An antibody Fv against a flavin reductase, substitution by substitution

A tryptophan, the only one in the site, offered its broad ring on a mostly helical face of the target, a flavin reductase from Actinoplanes. The sequence used may represent a single domain. Every effect on binding described here, like every structure, was computed rather than measured.

Target sequence: MTSHEPLWPQGLCAGCGLLWPCEPVVAQLVDEHGLGLPLSAALWKLFDQAAHAVPTAPVLALYEQCIRQPLALAEKLNRGDRR

Starting Fv: VH: DVQLQESGPSLVKPSQTLSLTCSVTGDSISNDDWSWIRKFPGNRLEYMGYVLINGITGYNPSLKSRISITRDTSKNQYYLDLNSVTTEDTATYYCANLDGDYWGQGTLVTVSA VL: DIVLTQSPATLSVTPGNSVSLSCRASQSVGNVLHWYQQKSHESPRLLIKYASTLESGIPSRFSGSGSGTDFTLSINSVETEDFGMYFCQQSNSDYATFGGGTKLEIK

Predicted starting complex, target first:
């Protein structure tokens, strides 16, 4: 079992080494919440977690990492890009 | 279709506050992140600042405490206030969403005595 | 501040030839680098998001590459409609910044 926990302050996934939240985390959130407001609420909880872990993080960069890029990825996954 | 339109004065005197409105139609402003950008004579773009969906703002340090970006979800508008303007603030001002998919037409603001 | 340096400042090209525009960041922006086109009397138009993702409706002769600090916008077989200003923009800091722009003009 691979844990996809964040490593601070780098913001990388301990399990895969990619920027957290990584694709497996986003895919799981989409499975649990679907798209739309429930997914956004879940991602905002991740943003809050990151902001508490690294209070000096550049705000827009953290927003890109935790909200905007994950939402774009979620839309790509939902479009059936995986086959 | 989402549409953005800037409105406000085209002429402002030095030392006054420049106040612009971006009116958004086709979607609620509570569903996106919004920004102000300006283009100077000579074709240089400057990112002025943003307001995120959750209300967090961020501003270009060169504008320091002169800038304020606010929004009113009941009117579906967001605003730029730039105080203590000088002739160097003469530019075409654009509102846009943060993603850059939607832009207003731009409004020329001249700062002149 | 993350400074984006675009080069060259002006690029003269004969239609049909290919060009590459450079954007260099003063520190890493990962892949959070976007490209805009702005023609005279128009608002900026997003061409490329996240270094290499072509926006819907943008001709396939446009492409982007790079990560970290060095980025390139390529236009294969330039057409007359492509002349104008090109800006890179990053949003991987406290706020976004634009590069100084490259003017693409007819030779």
């Amino acid at each position: 079992m691979t844990s996809h926990e964040p490593l601070w302050p780098q913001g990388l996934c301990a399990g895969c080494g990619l920027l957290w939240p990584c694709e497996p985390v986003v895919a799981q959130l989409v499975d649990e919440h679907g798209l739309g407001l429930p997914l956004s609420a879940a991602l905002w909880k991740l943003f809050d977690q990151a902001a508490h872990a690294v209070p000096t993080a550049p705000v827009l960069a953290l927003y890109e990492q935790c909200i905007r890029q994950p939402l774009a990825l979620a839309e790509k996954l939902n479009r059936g890009d995986r086959r | 279709d989402v549409q953005l339109q800037e409105s406000g004065p085209s002429l402002v005197k030095p030392s006054q506050t420049l106040s612009l409105t971006c009116s958004v139609t086709g979607d609620s402003i509570s569903n996106d992140d919004w920004s102000w950008i300006r283009k100077f004579p000579g074709n240089r773009l400057e990112y002025m600042g943003y307001v995120l969906i959750n209300g967090i703002t961020g501003y270009n340090p060169s504008l320091k405490s002169r800038i304020s970006i606010t929004r009113d979800t009941s009117k579906n508008q967001y605003y730029l206030d730039l105080n203590s303007v000088t002739t160097e603030d003469t530019a075409t001002y654009y509102c846009a969403n943060l993603d850059g998919d939607y832009w207003g037409q731009g409004t020329l603001v001249t700062v002149s005595a | 501040d993350i400074v984006l340096t675009q080069s060259p400042a002006t690029l003269s090209v004969t239609p049909g030839n290919s060009v590459s525009l450079s954007c260099r960041a003063s520190q890493s922006v990962g892949n959070v680098l976007h490209w805009y086109q702005q023609k005279s009397h128009e608002s900026p138009r997003l061409l490329i998001k996240y270094a290499s993702t072509l926006e819907s409706g943008i001709p396939s002769r446009f492409s982007g590459s790079g990560s970290g600090t060095d980025f390139t916008l390529s236009i294969n077989s330039v057409e007359t409609e492509d002349f104008g200003m090109y800006f890179c923009q990053q949003s991987n800091s406290d706020y976004a910044t634009f590069g100084g722009g490259t003017k693409l003009e007819i030779k």

The prefixes H: and L: mark the binder's heavy and light chains, and unprefixed residues belong to the target. Numbering is sequential along each chain and follows no antibody scheme.

In the starting model, CDR-H2 covered that tryptophan, Trp44, along with Phe47, Leu60 and Tyr63. Heavy-chain aspartates paired with Arg68, while the light chain met Pro58 through Ala61, Glu64 and Gln69. Each mutant was made from the best design so far, called the baseline, and compared with it.

The predicted binding call for H:L98Q with H:D99M was a gain. In CDR-H3, H:Leu98 had rested against Leu60 and Arg68; glutamine kept the Leu60 contact and hydrogen-bonded to Arg68. Next door, methionine replaced the aspartate's salt bridge to Arg68 with packing. Arginine offers both polar groups and a hydrocarbon stem, which may explain why this exchange suited it, although neither substitution was tested alone. Both entered the baseline.

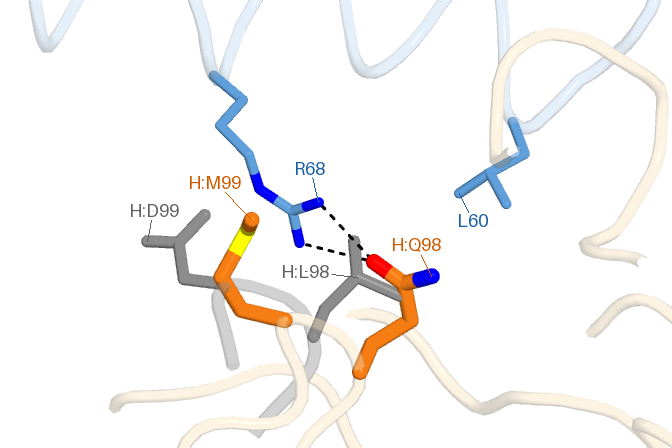
H:L98Q and H:D99M beside Leu60 and Arg68, with old side chains gray, new ones orange and target residues blue. These views use one predicted model apiece and draw its polar contacts as dashes; the discussion ignores those that don't recur across predictions.

For L:A96V, predicted binding was much lower. This CDR-L3 position only grazed Leu60 with either side chain, but the damage spread: H:Ile56 left Phe47, H:Gln98 left Leu60, and L:Ser93 lost its backbone hydrogen bond to Leu60. The branched valine may have nudged the Fv out of register.

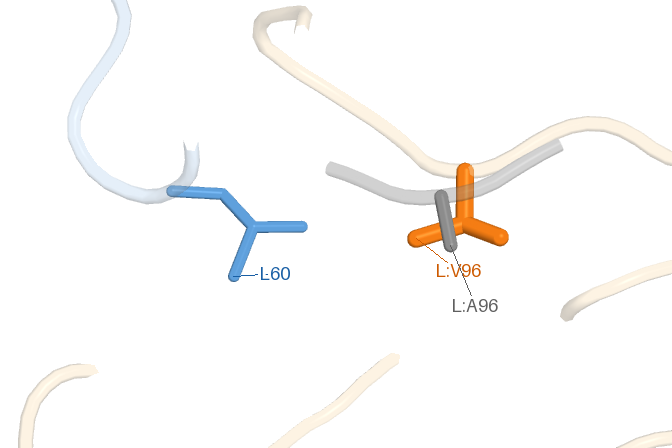
L:A96V near the target's Leu60.

The H:L52Y mutant's modelled grip was far looser than before. In CDR-H2, leucine had touched Tyr63, and tyrosine reached Trp44 and Val59 as well. New contacts also appeared elsewhere, but H:Tyr50 and H:Gln98 both came away from Leu60, and H:Asp33 lost its salt bridge to Arg68. Accommodating the ring apparently cost more than it returned.

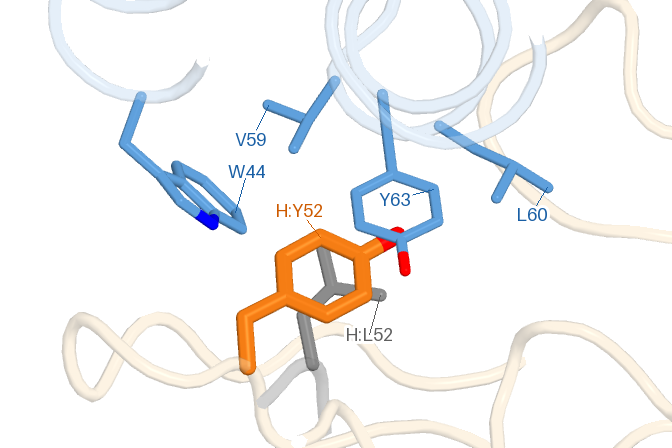
H:L52Y among Trp44, Val59, Leu60 and Tyr63.

In predicted binding, the mutant carrying H:D33G and H:Y50I was severely impaired. H:Asp33 in CDR-H1 had packed against and hydrogen-bonded to Tyr63 while pairing with Arg68, and H:Tyr50 in CDR-H2 had covered Leu60. The mutant could not be placed reliably on the target, and the loss could not be divided between the substitutions.

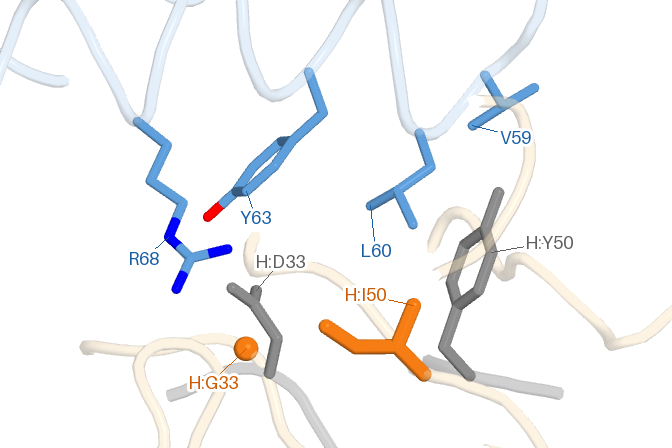
H:D33G and H:Y50I with Val59, Leu60, Tyr63 and Arg68.

The mutant with H:M99G and L:S91R, set against the baseline, was a weaker predicted binder. In CDR-L3, arginine kept serine's contact with Leu60 and added packing and a salt bridge with Glu64. Glycine, however, gave up nearly all of methionine's contact with Arg68, and H:Gln98 lost hold of both Leu60 and Arg68. Either substitution could have been responsible.

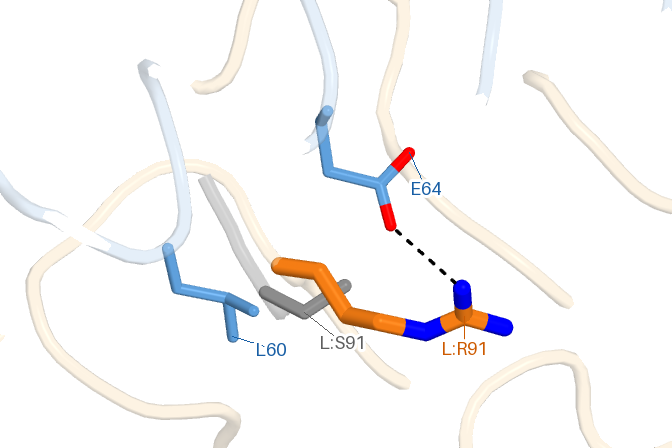
L:S91R beside Leu60 and Glu64.

The computed call for L:A96G was a loss. Glycine brushed Leu60 as lightly as alanine had, so the contacts did not explain the result. With valine also unfavorable, alanine may have been the size that best supported the loop, and it stayed.

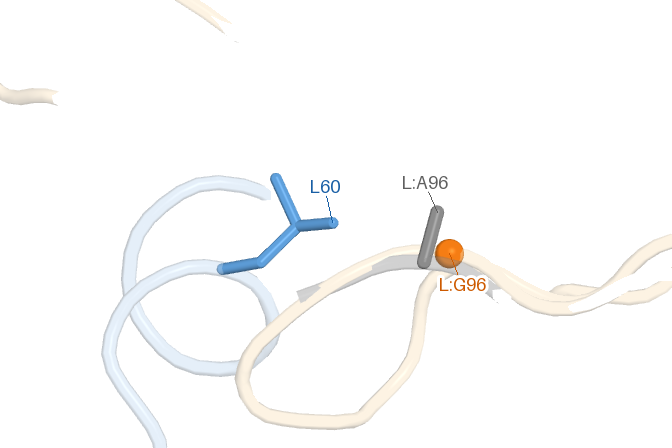
L:A96G near the target's Leu60.

For L:Y50R, predicted binding was higher. This CDR-L2 tyrosine had hydrogen-bonded to Glu64 and lain against Glu64 and Gln69; arginine kept only the Gln69 contact. The heavy chain resettled too: H:Asn31 reached Leu37, H:Leu52 moved from Tyr63 to Trp44, and H:Gln98 met Tyr63, while H:Asp33 and H:Gln98 lost their polar links to Arg68. Removing the ring may have allowed a better overall fit. The substitution was carried forward.

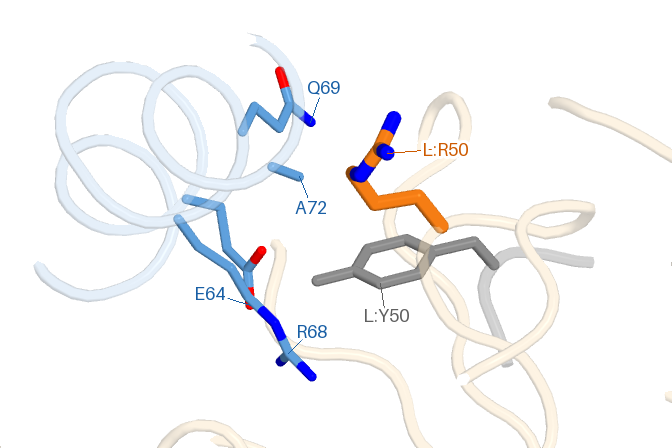
L:Y50R with Glu64, Arg68, Gln69 and Ala72.

The H:Q98Y mutant's predicted grip was much looser. Tyrosine touched Leu60 and Tyr63 just as glutamine had, and H:Leu52 regained Tyr63. However, the H:Met99 backbone lost its hydrogen bond to Arg68, and L:His34 lost its bonds to Glu64 and Arg68. The bulky ring probably disturbed this neighboring polar network.

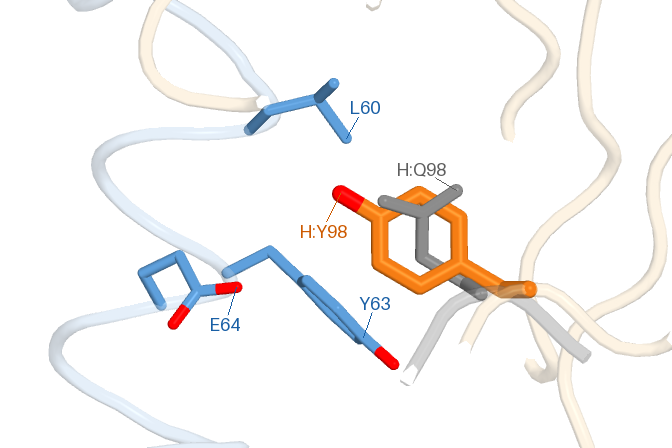
H:Q98Y beside Leu60, Tyr63 and Glu64.

Binding-wise, the L:R50G mutant was predicted to be improved. Arginine had leaned on Gln69, whereas glycine made no persistent contact with the target, so no new interaction accounted for the gain. The progression from tyrosine through arginine to glycine suggested that room or backbone freedom mattered more here than side-chain contacts. Glycine became part of the baseline.

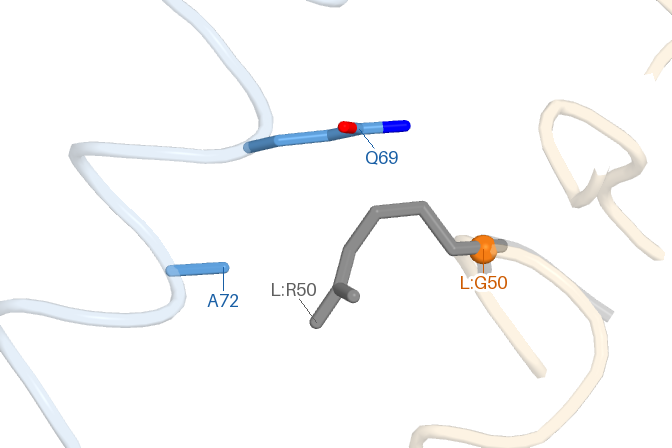
L:R50G near Gln69 and Ala72.

Set against this baseline, L:V32R was a far weaker binder in the prediction. The CDR-L1 valine had sat against Glu64. Arginine merely skimmed Ala57, Pro58 and Leu62, the Fv shifted on the target, and L:Ser93 lost its backbone bond to Ala61. A positive charge introduced beside a glutamate thus produced no salt bridge, perhaps because the long side chain did not fit.

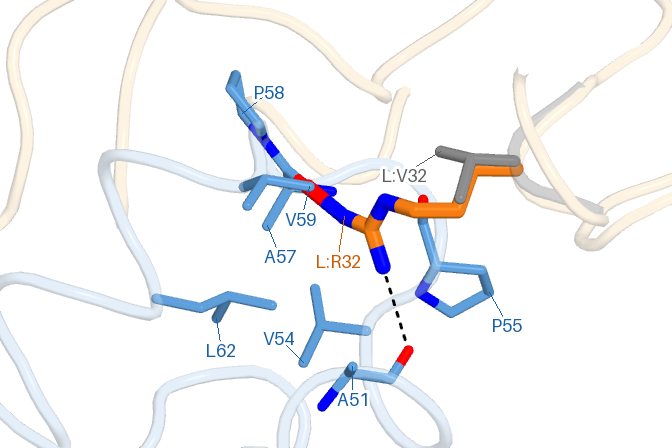
L:V32R with Ala57, Pro58, Val59 and Leu62, the old binder laid onto the new pose.

The predicted call for L:N31Y was essentially no change. Asparagine in CDR-L1 had hydrogen-bonded to Gln69, and tyrosine found no lasting partner. That bond appeared dispensable, as hydrogen bonds often are when water can replace them. The baseline kept its asparagine.

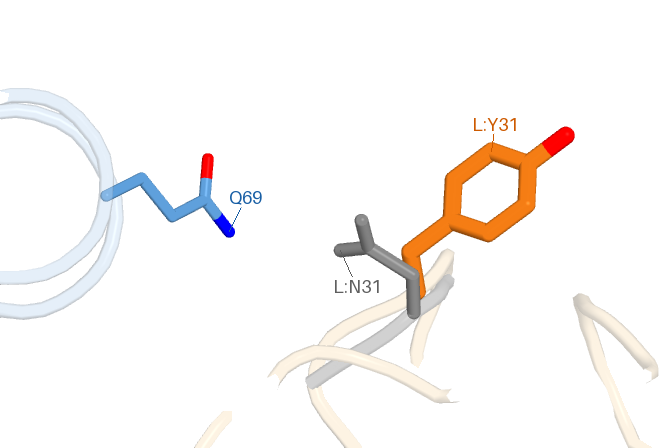
L:N31Y near the target's Gln69.

For H:D33S with H:M99D, computed binding was much lower. H:Asp33 had held Tyr63 through packing and a hydrogen bond, while H:Met99 had lain against Tyr63 and Arg68 and bonded to Arg68 through its backbone. No dependable arrangement emerged for the mutant. Aspartate at H:99 had been compatible with the starting complex, which cast some suspicion on the serine without isolating it.

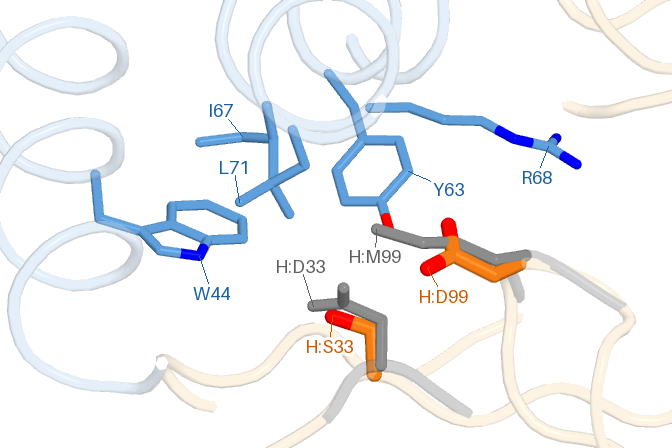
H:D33S and H:M99D laid onto the earlier design's pose, with Trp44, Tyr63, Ile67, Arg68 and Leu71.

With H:D33Y and L:N31Y, the modelled grip was far looser than before. The original residues had hydrogen-bonded to Tyr63 and Gln69 respectively, and the new complex was too uncertain to read. Because L:N31Y alone had made little difference, the likelier cause was exchanging the small, acidic H:Asp33 for a large aromatic residue.

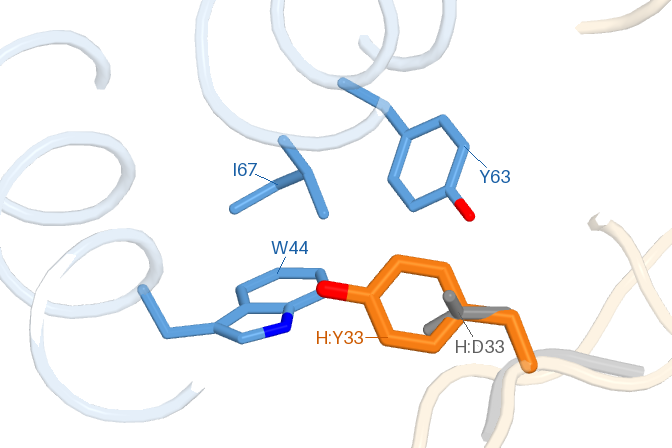
H:D33Y laid onto the earlier design's pose, with Trp44, Tyr63 and Ile67.

In predicted binding, the mutant combining L:S91Y and L:S93E was badly impaired. L:Ser91 had touched Leu60 and Glu64 and hydrogen-bonded to the latter; tyrosine lay against Leu60 and Arg68 instead. At L:93, backbone bonds to Leu60 and Ala61 gave way to glancing contacts. CDR-H3 also lost packing against Leu60 and Tyr63, despite new contacts in the other heavy loops. Either substitution might have unseated CDR-L3.

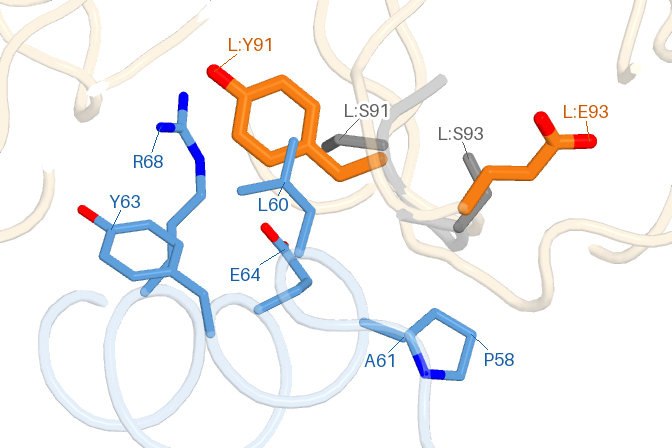
L:S91Y and L:S93E among Pro58, Leu60, Ala61, Tyr63, Glu64 and Arg68.

The L:S93L mutant, set against the baseline, was predicted to be a roughly equivalent binder. Leucine preserved serine's hydrogen bonds to Leu60 and Ala61. These ran from backbone to backbone, which probably explained why the side chain could change with so little effect. Serine was retained.

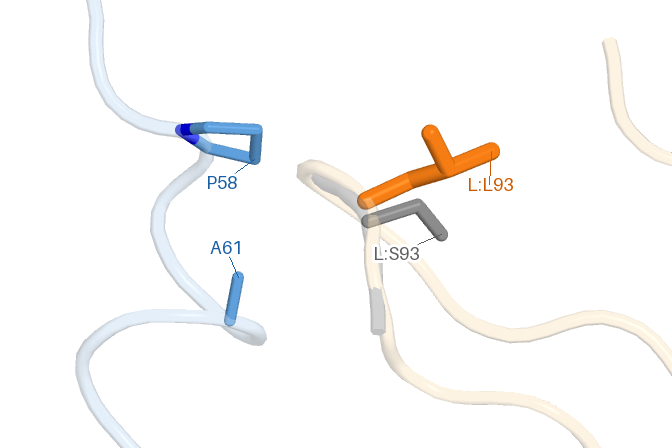
L:S93L beside Pro58 and Ala61.

The computed call for L:S91F was a large loss. Serine had fitted against Leu60 and Glu64 and hydrogen-bonded to the glutamate, whereas the mutant had no trustworthy placement. Phenylalanine adds bulk and has no side-chain donor, so both crowding and an unsatisfied carboxylate were plausible causes.

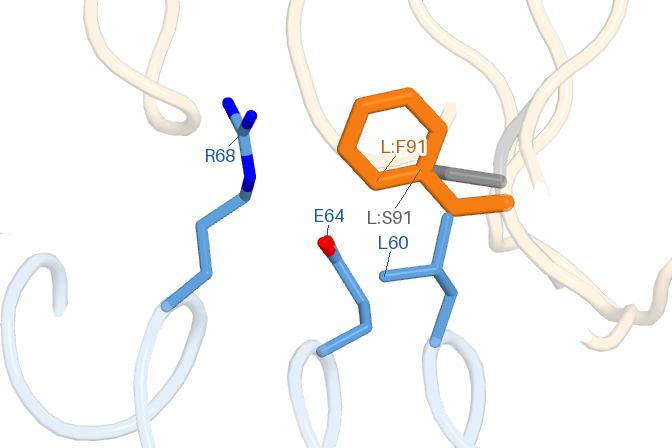
L:S91F with Leu60, Glu64 and Arg68.

For H:Y50K with L:S93L, predicted binding was much lower. H:Tyr50 had covered Val59 and Leu60, and L:Ser93 had bonded to the target's backbone; the mutant's contacts could not be established. Since L:S93L alone was tolerated, the lysine was the probable cause, replacing an aromatic ring with a charge beside hydrophobic side chains.

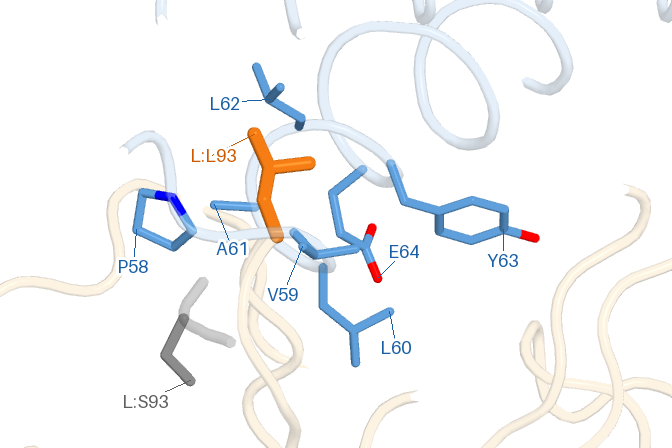
L:S93L laid onto the earlier design's pose, with the target's Pro58 through Glu64.

The L:S91K mutant's predicted grip was far looser than before. Lysine kept the packing against Leu60 and Glu64 and turned serine's hydrogen bond into a salt bridge. H:Leu52 picked up Tyr63, but L:His34 lost its bond to Arg68. Every mutant with a larger residue at L:91 had fared worse, suggesting that limited space outweighed charge pairing.

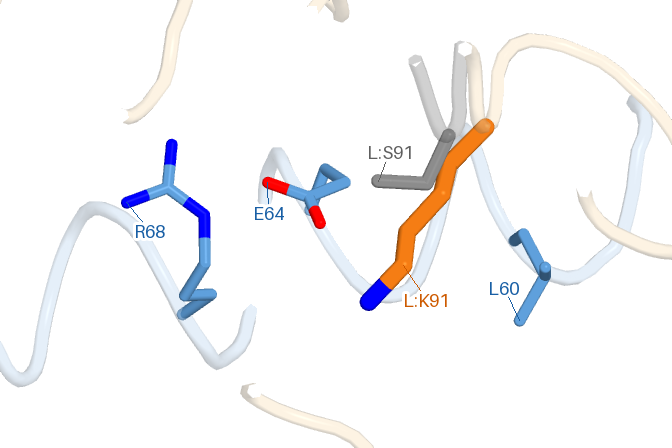
L:S91K with Leu60, Glu64 and Arg68.

The best design overall was the baseline reached with L:R50G. Relative to the start it carried H:L98Q, H:D99M and L:Y50G. Its predicted binding was far better, and its interface was modelled with confidence.

Final Fv: VH: DVQLQESGPSLVKPSQTLSLTCSVTGDSISNDDWSWIRKFPGNRLEYMGYVLINGITGYNPSLKSRISITRDTSKNQYYLDLNSVTTEDTATYYCANQMGDYWGQGTLVTVSA VL: DIVLTQSPATLSVTPGNSVSLSCRASQSVGNVLHWYQQKSHESPRLLIKGASTLESGIPSRFSGSGSGTDFTLSINSVETEDFGMYFCQQSNSDYATFGGGTKLEIK

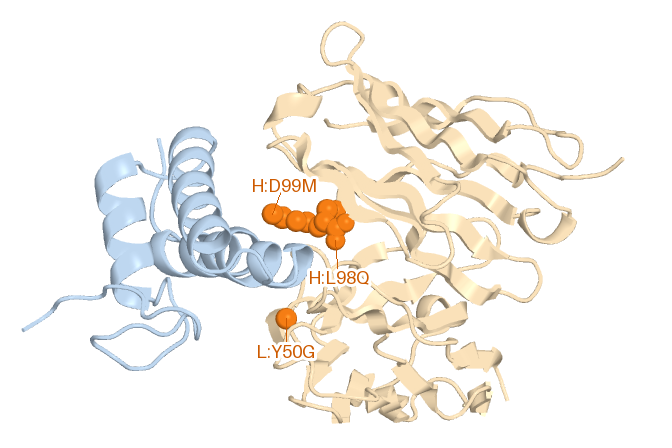
The whole final complex, with the target pale blue, the binder pale orange and side chains that differ from the start as orange spheres.

On this target, the predictions favored a binder that covered the hydrophobic residues without crowding the polar ones. The aromatic H:Tyr50 lay over Val59 and Leu60, H:Leu52, H:Ile53 and H:Asn54 met Trp44, and H:Ile56 met Phe47. Around Tyr63 and Arg68, the preferred set was a short hydrogen-bonding aspartate at H:33 with flexible, uncharged glutamine and methionine at H:98 and H:99.

In the light chain, the predictions favored compact residues: valine at L:32 and serine at L:91 against Glu64, glycine at L:50 and alanine at L:96. The best model also had L:His34 bonded to Glu64 and Arg68, the L:93 backbone paired with Leu60 and Ala61, and L:Asp94 against Pro58 and Val59. Tyrosine at L:31 and leucine at L:93 were tolerated without benefit.

The changes to avoid, by these predictions, were rings at H:52 or H:98, larger residues at L:32, L:91 or L:96, glycine at L:96, and probably replacement of H:Asp33 or H:Tyr50. A new salt bridge or a wider patch of contact did not make up for disturbing the existing fit around Leu60, Glu64 and Arg68.